Interviewer: The target is a bacterial ferritin-like domain-containing protein: MLRPLPGSEPARVLGLLDAFQAAEWAGAEAIGRWIVACADVRLRGGLRVIRARDRRHAALAEARLRSLGGVPGARPSRDLAALCGVVADPGVSDRSKLALLLGRLPAGEDARLGELVRGAQGDAETQALLETIVDDERASLRWLRRMRDALEREGA

The starting nanobody, numbered sequentially along its chain, is: QVQLVESGGGLVRPGGSLRLSCAASGSTEDITSTGWYRQAPGKQRELVARIILGIGIEYADSVKGRFTISRDNAKNAVYLQMNSLKPEDTAVYYCNAKTYSSGGQTYWGQGTQVTVSS

The predicted pose of the binder on its target:
């Protein structure tokens, strides 16, 4: 069996998996730093769940990448790295972290998640994996929105 | 390779107003946070106000409602409008810029004195 040329559908799937696993590891690390600094017990508890979920997604995407013959090597985008840096900063309040995360993520996150799944078209195993991950990510976003709204009402 | 140049400090009576300006130049494309810190004699430098990722705004509790931070993207400039000034606001005010990517970097201006005195 011959390997497809670079830039073909299989090469695109490797690139998507590599970028996704890198982003999820970076996000999980930033959330880990946030958990240490987090003042609200409810938010901290939810952040632990989200971090564990993101680490699992990163590990699954990395494992799939390797099973297809890829090697992890991507870096988070500049925008994601900046957001992760803010999230990890103990000098930034929980409210600001939530506002920035939700203000930046909804504008691009649904599109990014949809693009991720579509980019795996032609690889049913990868597509099914990503669809499960997308459902989990949407649940995490819904929970974060509810937490933001609760904190805003309480701190008015 | 970011330079921050402050202006607008001075002497003002209690209840007065001042507007501080900070112009950023150089390699500014990675800057993700800009703001103002202050240091009164014998005290540690403390945050006054900052803008994070263009939309997150934080104020120290002691200045909320009196100070307003704003940004002019075209001029790479950040402003601090200071109203209802009190003697406790007397300090050297520093412009600050921060990157969060690639290990992060913090840049400081030279400082501008604000004195609130009757």
């Amino acid at each position: 069996m011959l390997r497809p040329l670079p830039g073909s559908e299989p090469a695109r799937v490797l690139g998507l998996l590599d970028a996704f696993q890198a982003a999820e590891w970076a996000g999980a690390e930033a959330i880990g730093r946030w958990i240490v600094a987090c003042a609200d017990v409810r938010l901290r508890g939810g952040l632990r769940v989200i971090r564990a979920r993101d680490r699992r997604h990163a590990a699954l995407a990395e494992a799939r990448l390797r099973s297809l013959g890829g090697v992890p090597g991507a870096r988070p985008s500049r925008d994601l790295a900046a957001l992760c840096g803010v999230v990890a900063d103990p000098g930034v309040s929980d409210r600001s972290k939530l506002a920035l995360l939700l203000g930046r993520l909804p504008a691009g996150e649904d599109a990014r998640l949809g693009e991720l799944v579509r980019g795996a078209q032609g690889d049913a195993e990868t597509q099914a994996l990503l669809e499960t991950i997308v459902d989990d990510e949407r649940a995490s976003l819904r929970w974060l929105r509810r937490m933001r709204d609760a904190l805003e009402r309480e701190g008015a | 390779q970011v330079q921050l140049v402050e202006s607008g400090g001075g002497l003002v009576r209690p209840g007065g107003s001042l507007r501080l300006s900070c112009a950023a130049s150089g390699s500014t494309e990675d800057i993700t946070s800009t703001g103002w810190y202050r240091q009164a004699p014998g005290k540690q430098r403390e945050l006054v106000a900052r803008i994070i990722l263009g939309i997150g705004i934080e104020y120290a509790d002691s200045v909320k409602g009196r100070f307003t931070i704003s940004r002019d993207n075209a001029k790479n400039a950040v402003y601090l409008q200071m109203n209802s000034l009190k003697p406790e606001d007397t300090a050297v005010y520093y412009c600050n810029a921060k990157t969060y990517s690639s290990g992060g970097q913090t840049y400081w201006g030279q400082g501008t004195q604000v004195t609130v005195s009757s």

Designer: All structures and binding outcomes here are predictions from modeled interfaces, not measurements.

Interviewer: What does G104P do in CDR3?

Designer: It is computed to be unfavorable, so the parent sequence, our best so far, stays. Neither glycine nor proline holds a steady target contact there. Elsewhere, the binder's Thr32 gains packing against target Ala82, while its Tyr100 loses packing against target Asp89. Proline restricts the backbone, so the effect may be indirect.

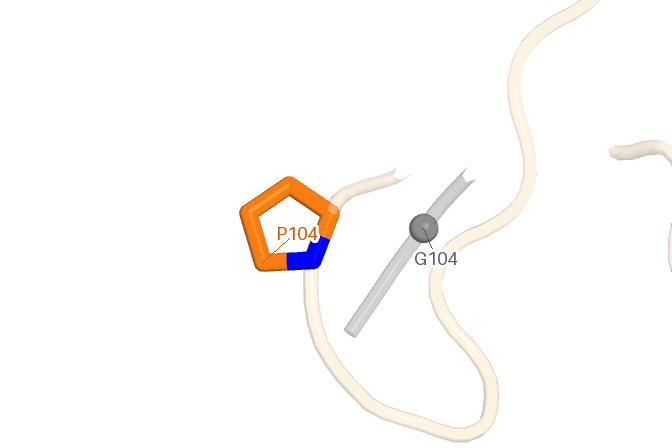
G104P has no target residue near enough to draw; close-ups show old side chains in gray, new ones in orange and target residues in blue. In every panel, a dashed line is a polar contact in that particular model; the description keeps to bonds found in a majority of the models.

Interviewer: How about I57T and E58H in CDR2, with S101F?

Designer: They are computed to be strongly unfavorable, with no reliable binding pose. The binder's Ile57 and Ser101 only graze the target, but Glu58 hydrogen-bonds to target Ser93 and Ser96. Replacing a carboxylate suited to those hydroxyls may be costly, though it isn't tested alone.

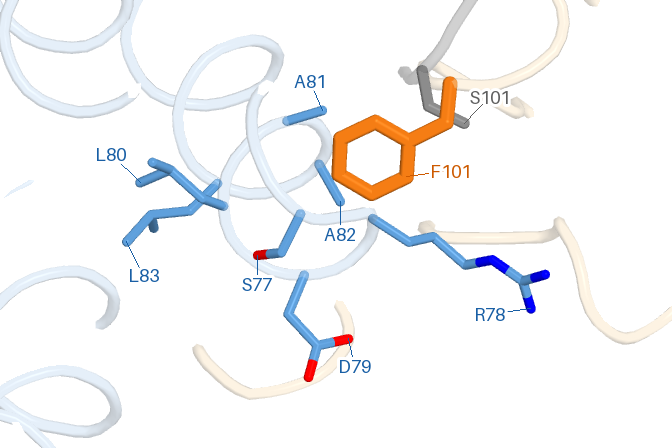
S101F, overlaid on the parent's pose, with target residues Ser77 through Leu83.

Interviewer: And G56V, K98R and S102H?

Designer: This set is computed to be favorable and becomes the parent sequence. The binder's Gly56 only brushes target Leu100, whereas valine rests against Ser96, Ala99 and Leu100. Arg98 preserves the lysine's salt bridge to target Asp89, and position 102 remains without steady contact. The added nonpolar packing is a plausible cause, but the mutations arrive together and neighboring contacts shift too.

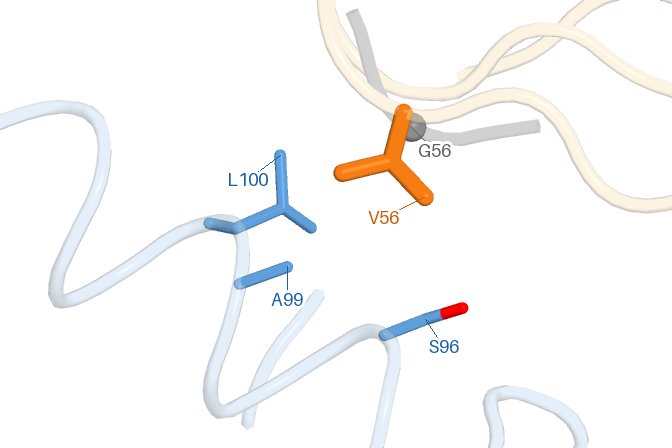
G56V with target Ser96, Ala99 and Leu100.

Interviewer: What comes of L53N, V56R, E58K and R98S?

Designer: The round is computed to be very unfavorable, and no dependable pose emerges. In the parent sequence, Leu53 lies against target Ala82, Leu83, Val86 and Leu100. These mutations make that residue and Val56 polar, reverse the charge facing the target's serines, and remove the charged partner of target Asp89. Any could contribute.

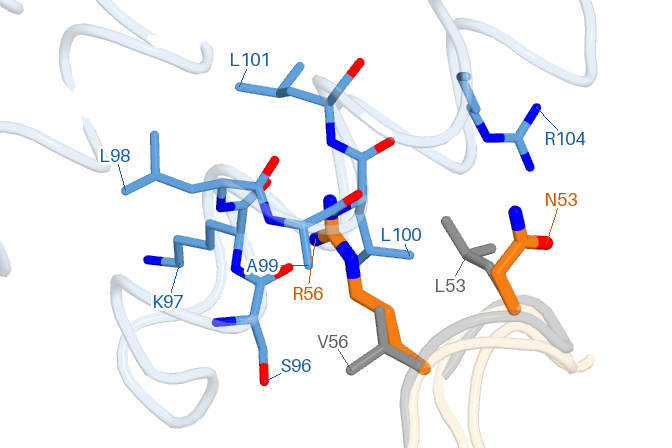
L53N and V56R, overlaid on the parent's pose, with target residues including Ser96, Ala99 and Leu100.

Interviewer: What about E29S alone, in CDR1?

Designer: It is computed to be about neutral and isn't kept. The binder's Glu29 hydrogen-bonds to target Arg78 through its backbone, while serine makes only glancing contact. The glutamate side chain seems dispensable, perhaps because the binder's Asp30 already forms a salt bridge with that arginine.

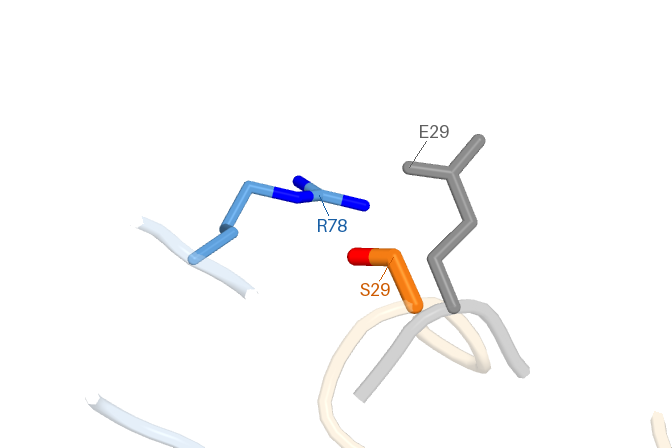
E29S with target Arg78.

Interviewer: And E29S together with T32A, S33I and Q105T?

Designer: Computed to be favorable, all four enter the parent sequence. Ser29 again skims target Arg78. Ala32 gives up threonine's packing on target Ala82 and Val86, Ile33 newly brushes target Val92, and position 105 has no steady contact either way. The binder's Tyr100 regains packing on target Gly85 and Val86 and a hydrogen bond to Asp89, though it leaves Ala82. A smaller neighbor may let it settle better, but no mutation can take sole credit.

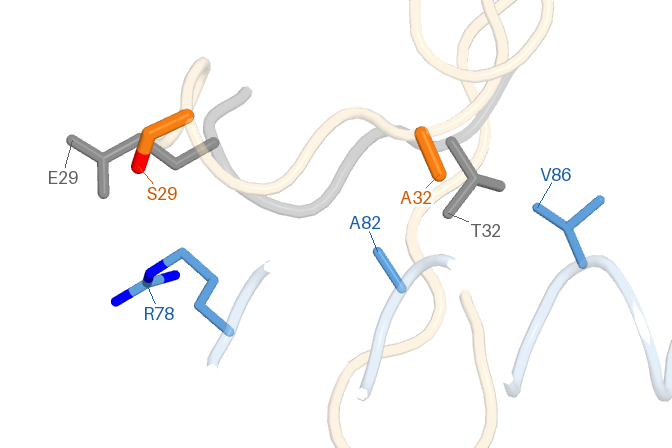
T32A and E29S with target Arg78, Ala82 and Val86.

Interviewer: How do R50K, V56T and R98F fare?

Designer: They are computed to be heavily unfavorable, leaving the pose uncertain. The binder's Arg50 hydrogen-bonds to the backbone of target Gly91, which the shorter lysine may not reach. Threonine brings a hydroxyl into valine's largely nonpolar contact, and phenylalanine cannot form a salt bridge with target Asp89.

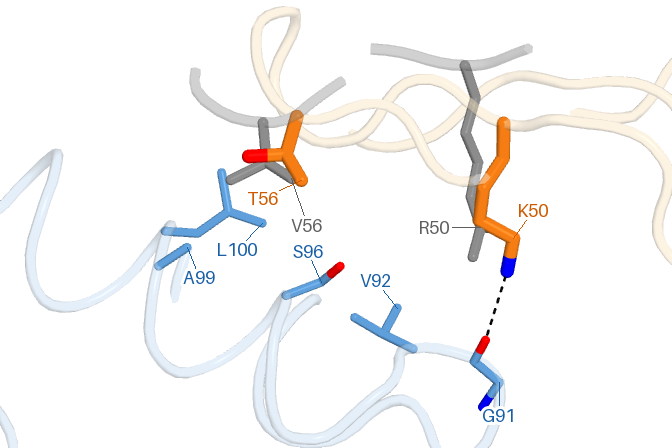
V56T and R50K with target Gly91, Val92, Ser96, Ala99 and Leu100.

Interviewer: What happens with S29L, I33T and L53E?

Designer: Binding is computed to be far less favorable, without a trustworthy pose. The binder's Ser29 and Ile33 contact the target only lightly, so I suspect L53E. It would put a charge against the target's hydrophobic helical patch, where shedding water is expensive.

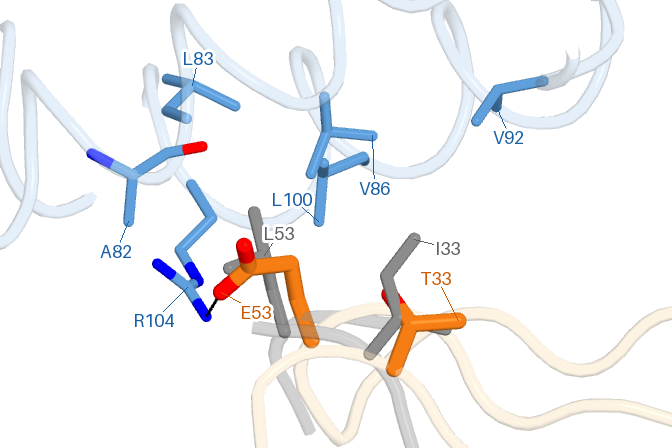
L53E and I33T with target residues including Leu83, Val86, Val92 and Leu100.

Interviewer: Take R50M, V56F and Y100H.

Designer: That combination is computed to be unfavorable. Met50 trades the hydrogen bond to target Gly91 for packing on Val92. Phe56 keeps target Ala99 and Leu100 but loses Ser96. His100 rests on target Ala82, abandoning tyrosine's contacts with Gly85, Val86 and Asp89. The binder's Ile52 and Ile55 also lose target Leu100, suggesting a disturbed fit.

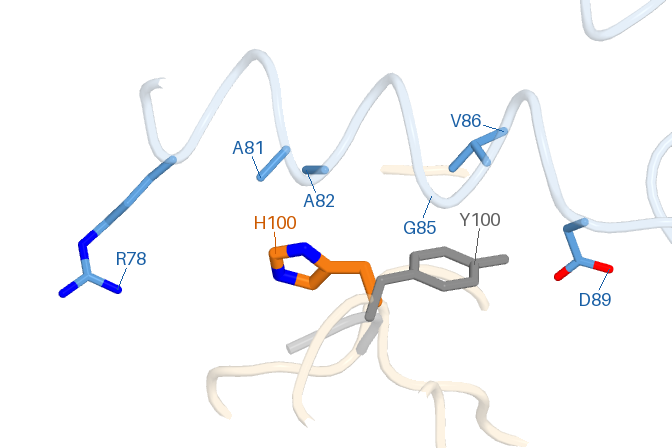
Y100H with target residues including Ala82, Gly85, Val86 and Asp89.

Interviewer: What do S29F, E58P and Y100G give?

Designer: A result computed to be sharply unfavorable, with no convincing pose. Phenylalanine adds bulk at a light contact with target Arg78. Proline cannot make glutamate's hydrogen bond to target Ser96, and glycine removes the ring covering target Gly85 and Val86. Their separate costs are unknown.

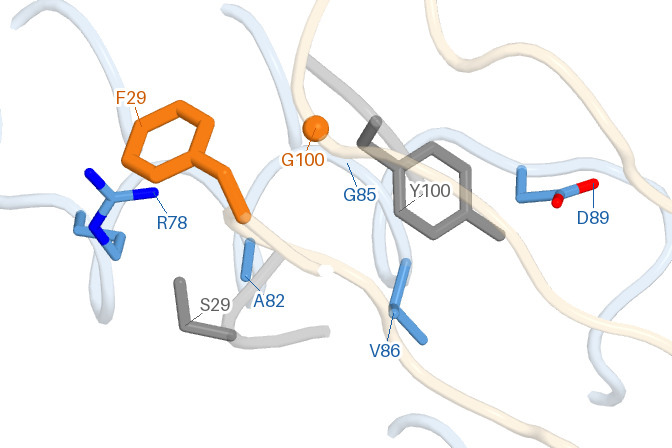
Y100G and S29F, overlaid on the parent's pose, with target Arg78, Ala82, Gly85, Val86 and Asp89.

Interviewer: And S29T, D30N, I52R and R98I?

Designer: These are computed to be highly unfavorable, and the model finds no secure placement. Beside the modest change at 29, the binder loses the charges for two salt bridges, Asp30 to target Arg78 and Arg98 to target Asp89. Arginine also replaces Ile52, whose hydrocarbon suits target Val86 and Leu100.

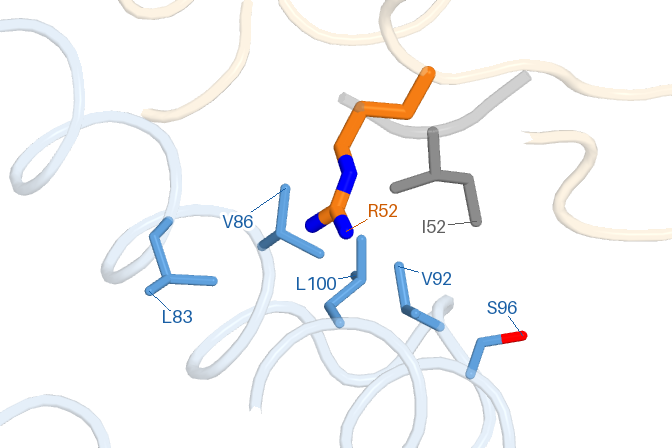
I52R, overlaid on the parent's pose, with target Leu83, Val86, Val92, Ser96 and Leu100.

Interviewer: How does S29T do with I33L and L53N?

Designer: The trio is computed to be unfavorable by a wide margin. The binder's positions 29 and 33 still make only light contacts. Of leucine's four target partners, however, Asn53 retains just Leu100, and the binder's Ile52 loses that residue. A polar amide probably covers this patch poorly.

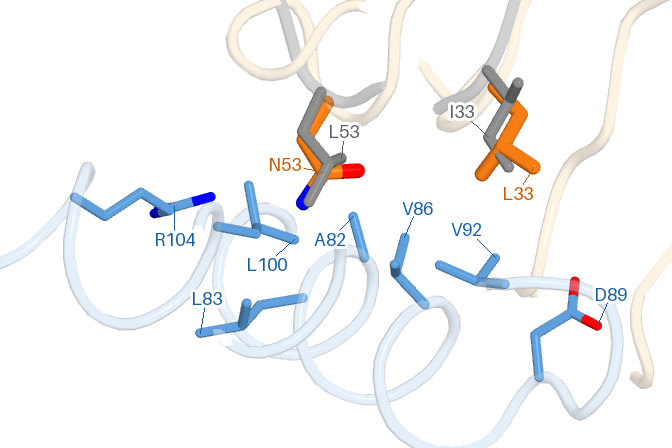
L53N and I33L with target residues including Ala82, Leu83, Val86 and Leu100.

Interviewer: What about I33L, I52R and Y100F?

Designer: They are computed to be markedly unfavorable, with no credible pose. I33L alters a marginal contact with target Val92, while I52R again puts charge against nonpolar side chains. Phenylalanine keeps tyrosine's ring but lacks a hydroxyl to offer target Asp89. This round cannot isolate that hydroxyl's value.

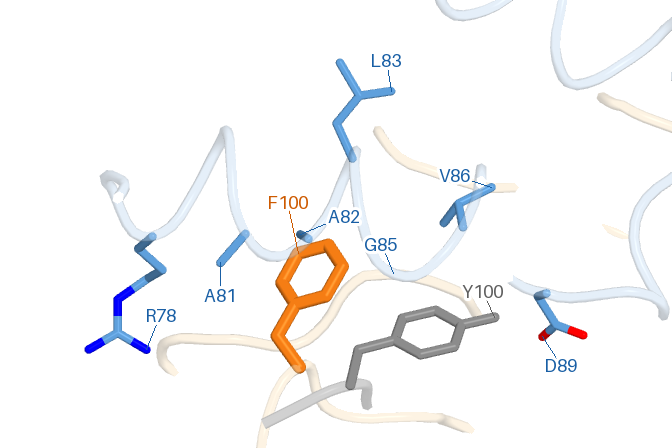
Y100F, overlaid on the parent's pose, with target residues including Gly85, Val86 and Asp89.

Interviewer: And L53Y by itself?

Designer: That single mutation is computed to be strongly unfavorable. Tyrosine adds hydrogen bonds to target Asp79 and Arg104 and still meets Ala82, Leu83 and Leu100. But it loses target Val86, and the binder's Ile52 loses Leu100. I infer that the new polar contacts cannot repay the disrupted hydrophobic packing.

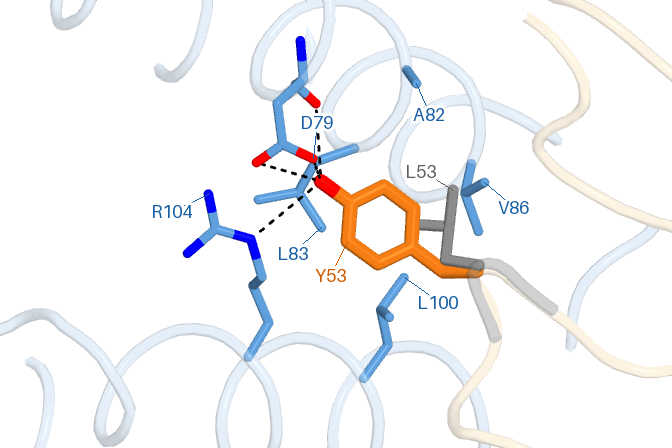
L53Y with target Asp79, Ala82, Leu83, Val86, Leu100 and Arg104.

Interviewer: Where do R50Y, L53W and Y100H land?

Designer: Together they are computed to be unfavorable. Tyr50 exchanges target Gly91 for contacts with Val92, Ser93 and Ser96. Trp53 keeps all of leucine's partners and adds target Arg104, so bulk alone seems not to explain the L53Y result. His100 preserves tyrosine's contacts this time. The binder's Ile55 loses target Leu100, but the contacts don't clearly explain the decline.

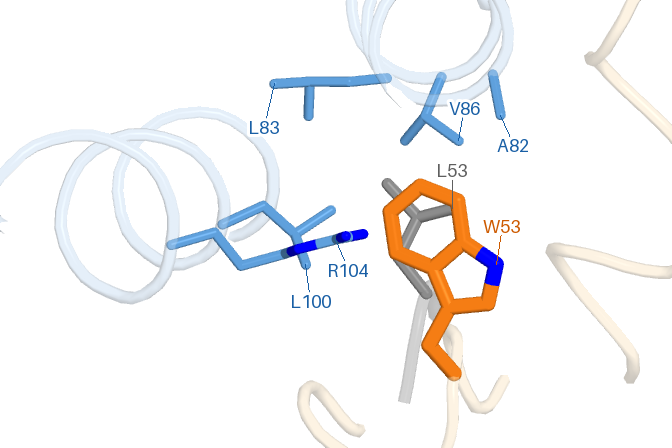
L53W with target Ala82, Leu83, Val86, Leu100 and Arg104.

Interviewer: What of S29N, A32V and I55Y?

Designer: This round is computed to be unfavorable. Asn29 loses serine's light contact with target Arg78, and Val32 brushes target Ala82 as well as Val86. Tyr55 keeps isoleucine's packing on target Leu100 and adds a hydrogen bond to its backbone. Such small shifts leave the cause unclear.

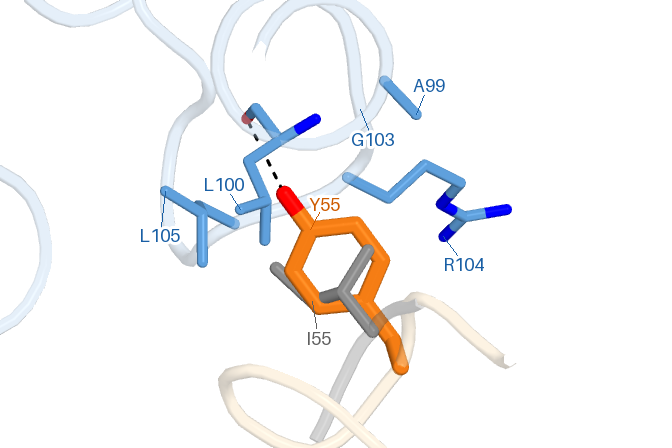
I55Y with target Ala99, Leu100, Gly103, Arg104 and Leu105.

Interviewer: What does G104P do in the current parent sequence?

Designer: Here it is computed to be favorable, and it is kept. The binder's position 104 still has no steady target contact, so contacts offer no explanation. Proline may stiffen CDR3 in a shape that suits this background but not the starting one.

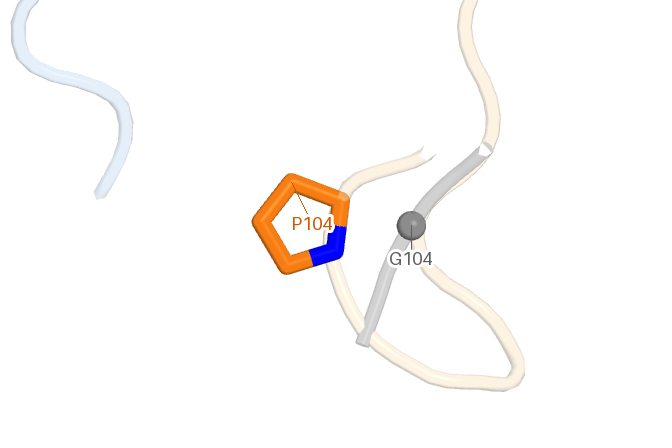
G104P, with no target residue near enough to draw.

Interviewer: Which design comes out best overall?

Designer: The one carrying E29S, T32A, S33I, G56V, K98R, S102H, G104P and Q105T. It is computed to be far more favorable than the start, with a confidently modeled interface: QVQLVESGGGLVRPGGSLRLSCAASGSTSDIAITGWYRQAPGKQRELVARIILGIVIEYADSVKGRFTISRDNAKNAVYLQMNSLKPEDTAVYYCNARTYSHGPTTYWGQGTQVTVSS

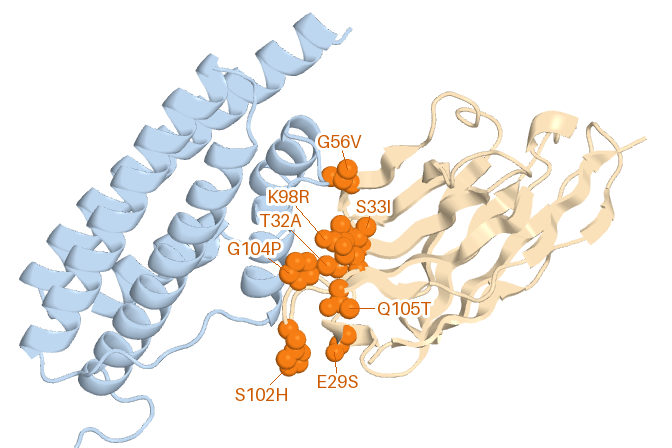
The final complex, with the target pale blue, the binder pale orange and side chains that differ from the start as orange spheres.

Interviewer: So what does this target want from a binder?

Designer: The predictions favor nonpolar CDR2 side chains, Ile52, Leu53, Ile55 and Val56, over the patch formed by target Ala82, Leu83, Val86, Ala99 and Leu100. The binder's Ile33 joins them at Val86, and its Tyr100 covers Gly85 and Val86 while hydrogen-bonding to Asp89.

Around that patch, they favor an acid at binder position 30 for target Arg78, a base at 98 for Asp89, Arg50 for the Gly91 backbone and Glu58 for Ser96. They weigh against polar or charged replacements at 52, 53 and 56, dropping the salt bridges, and trading packing for extra hydrogen bonds. Most of that evidence comes from combined mutations, and the preference for leucine over tyrosine at 53 is the clearest isolated result at the interface.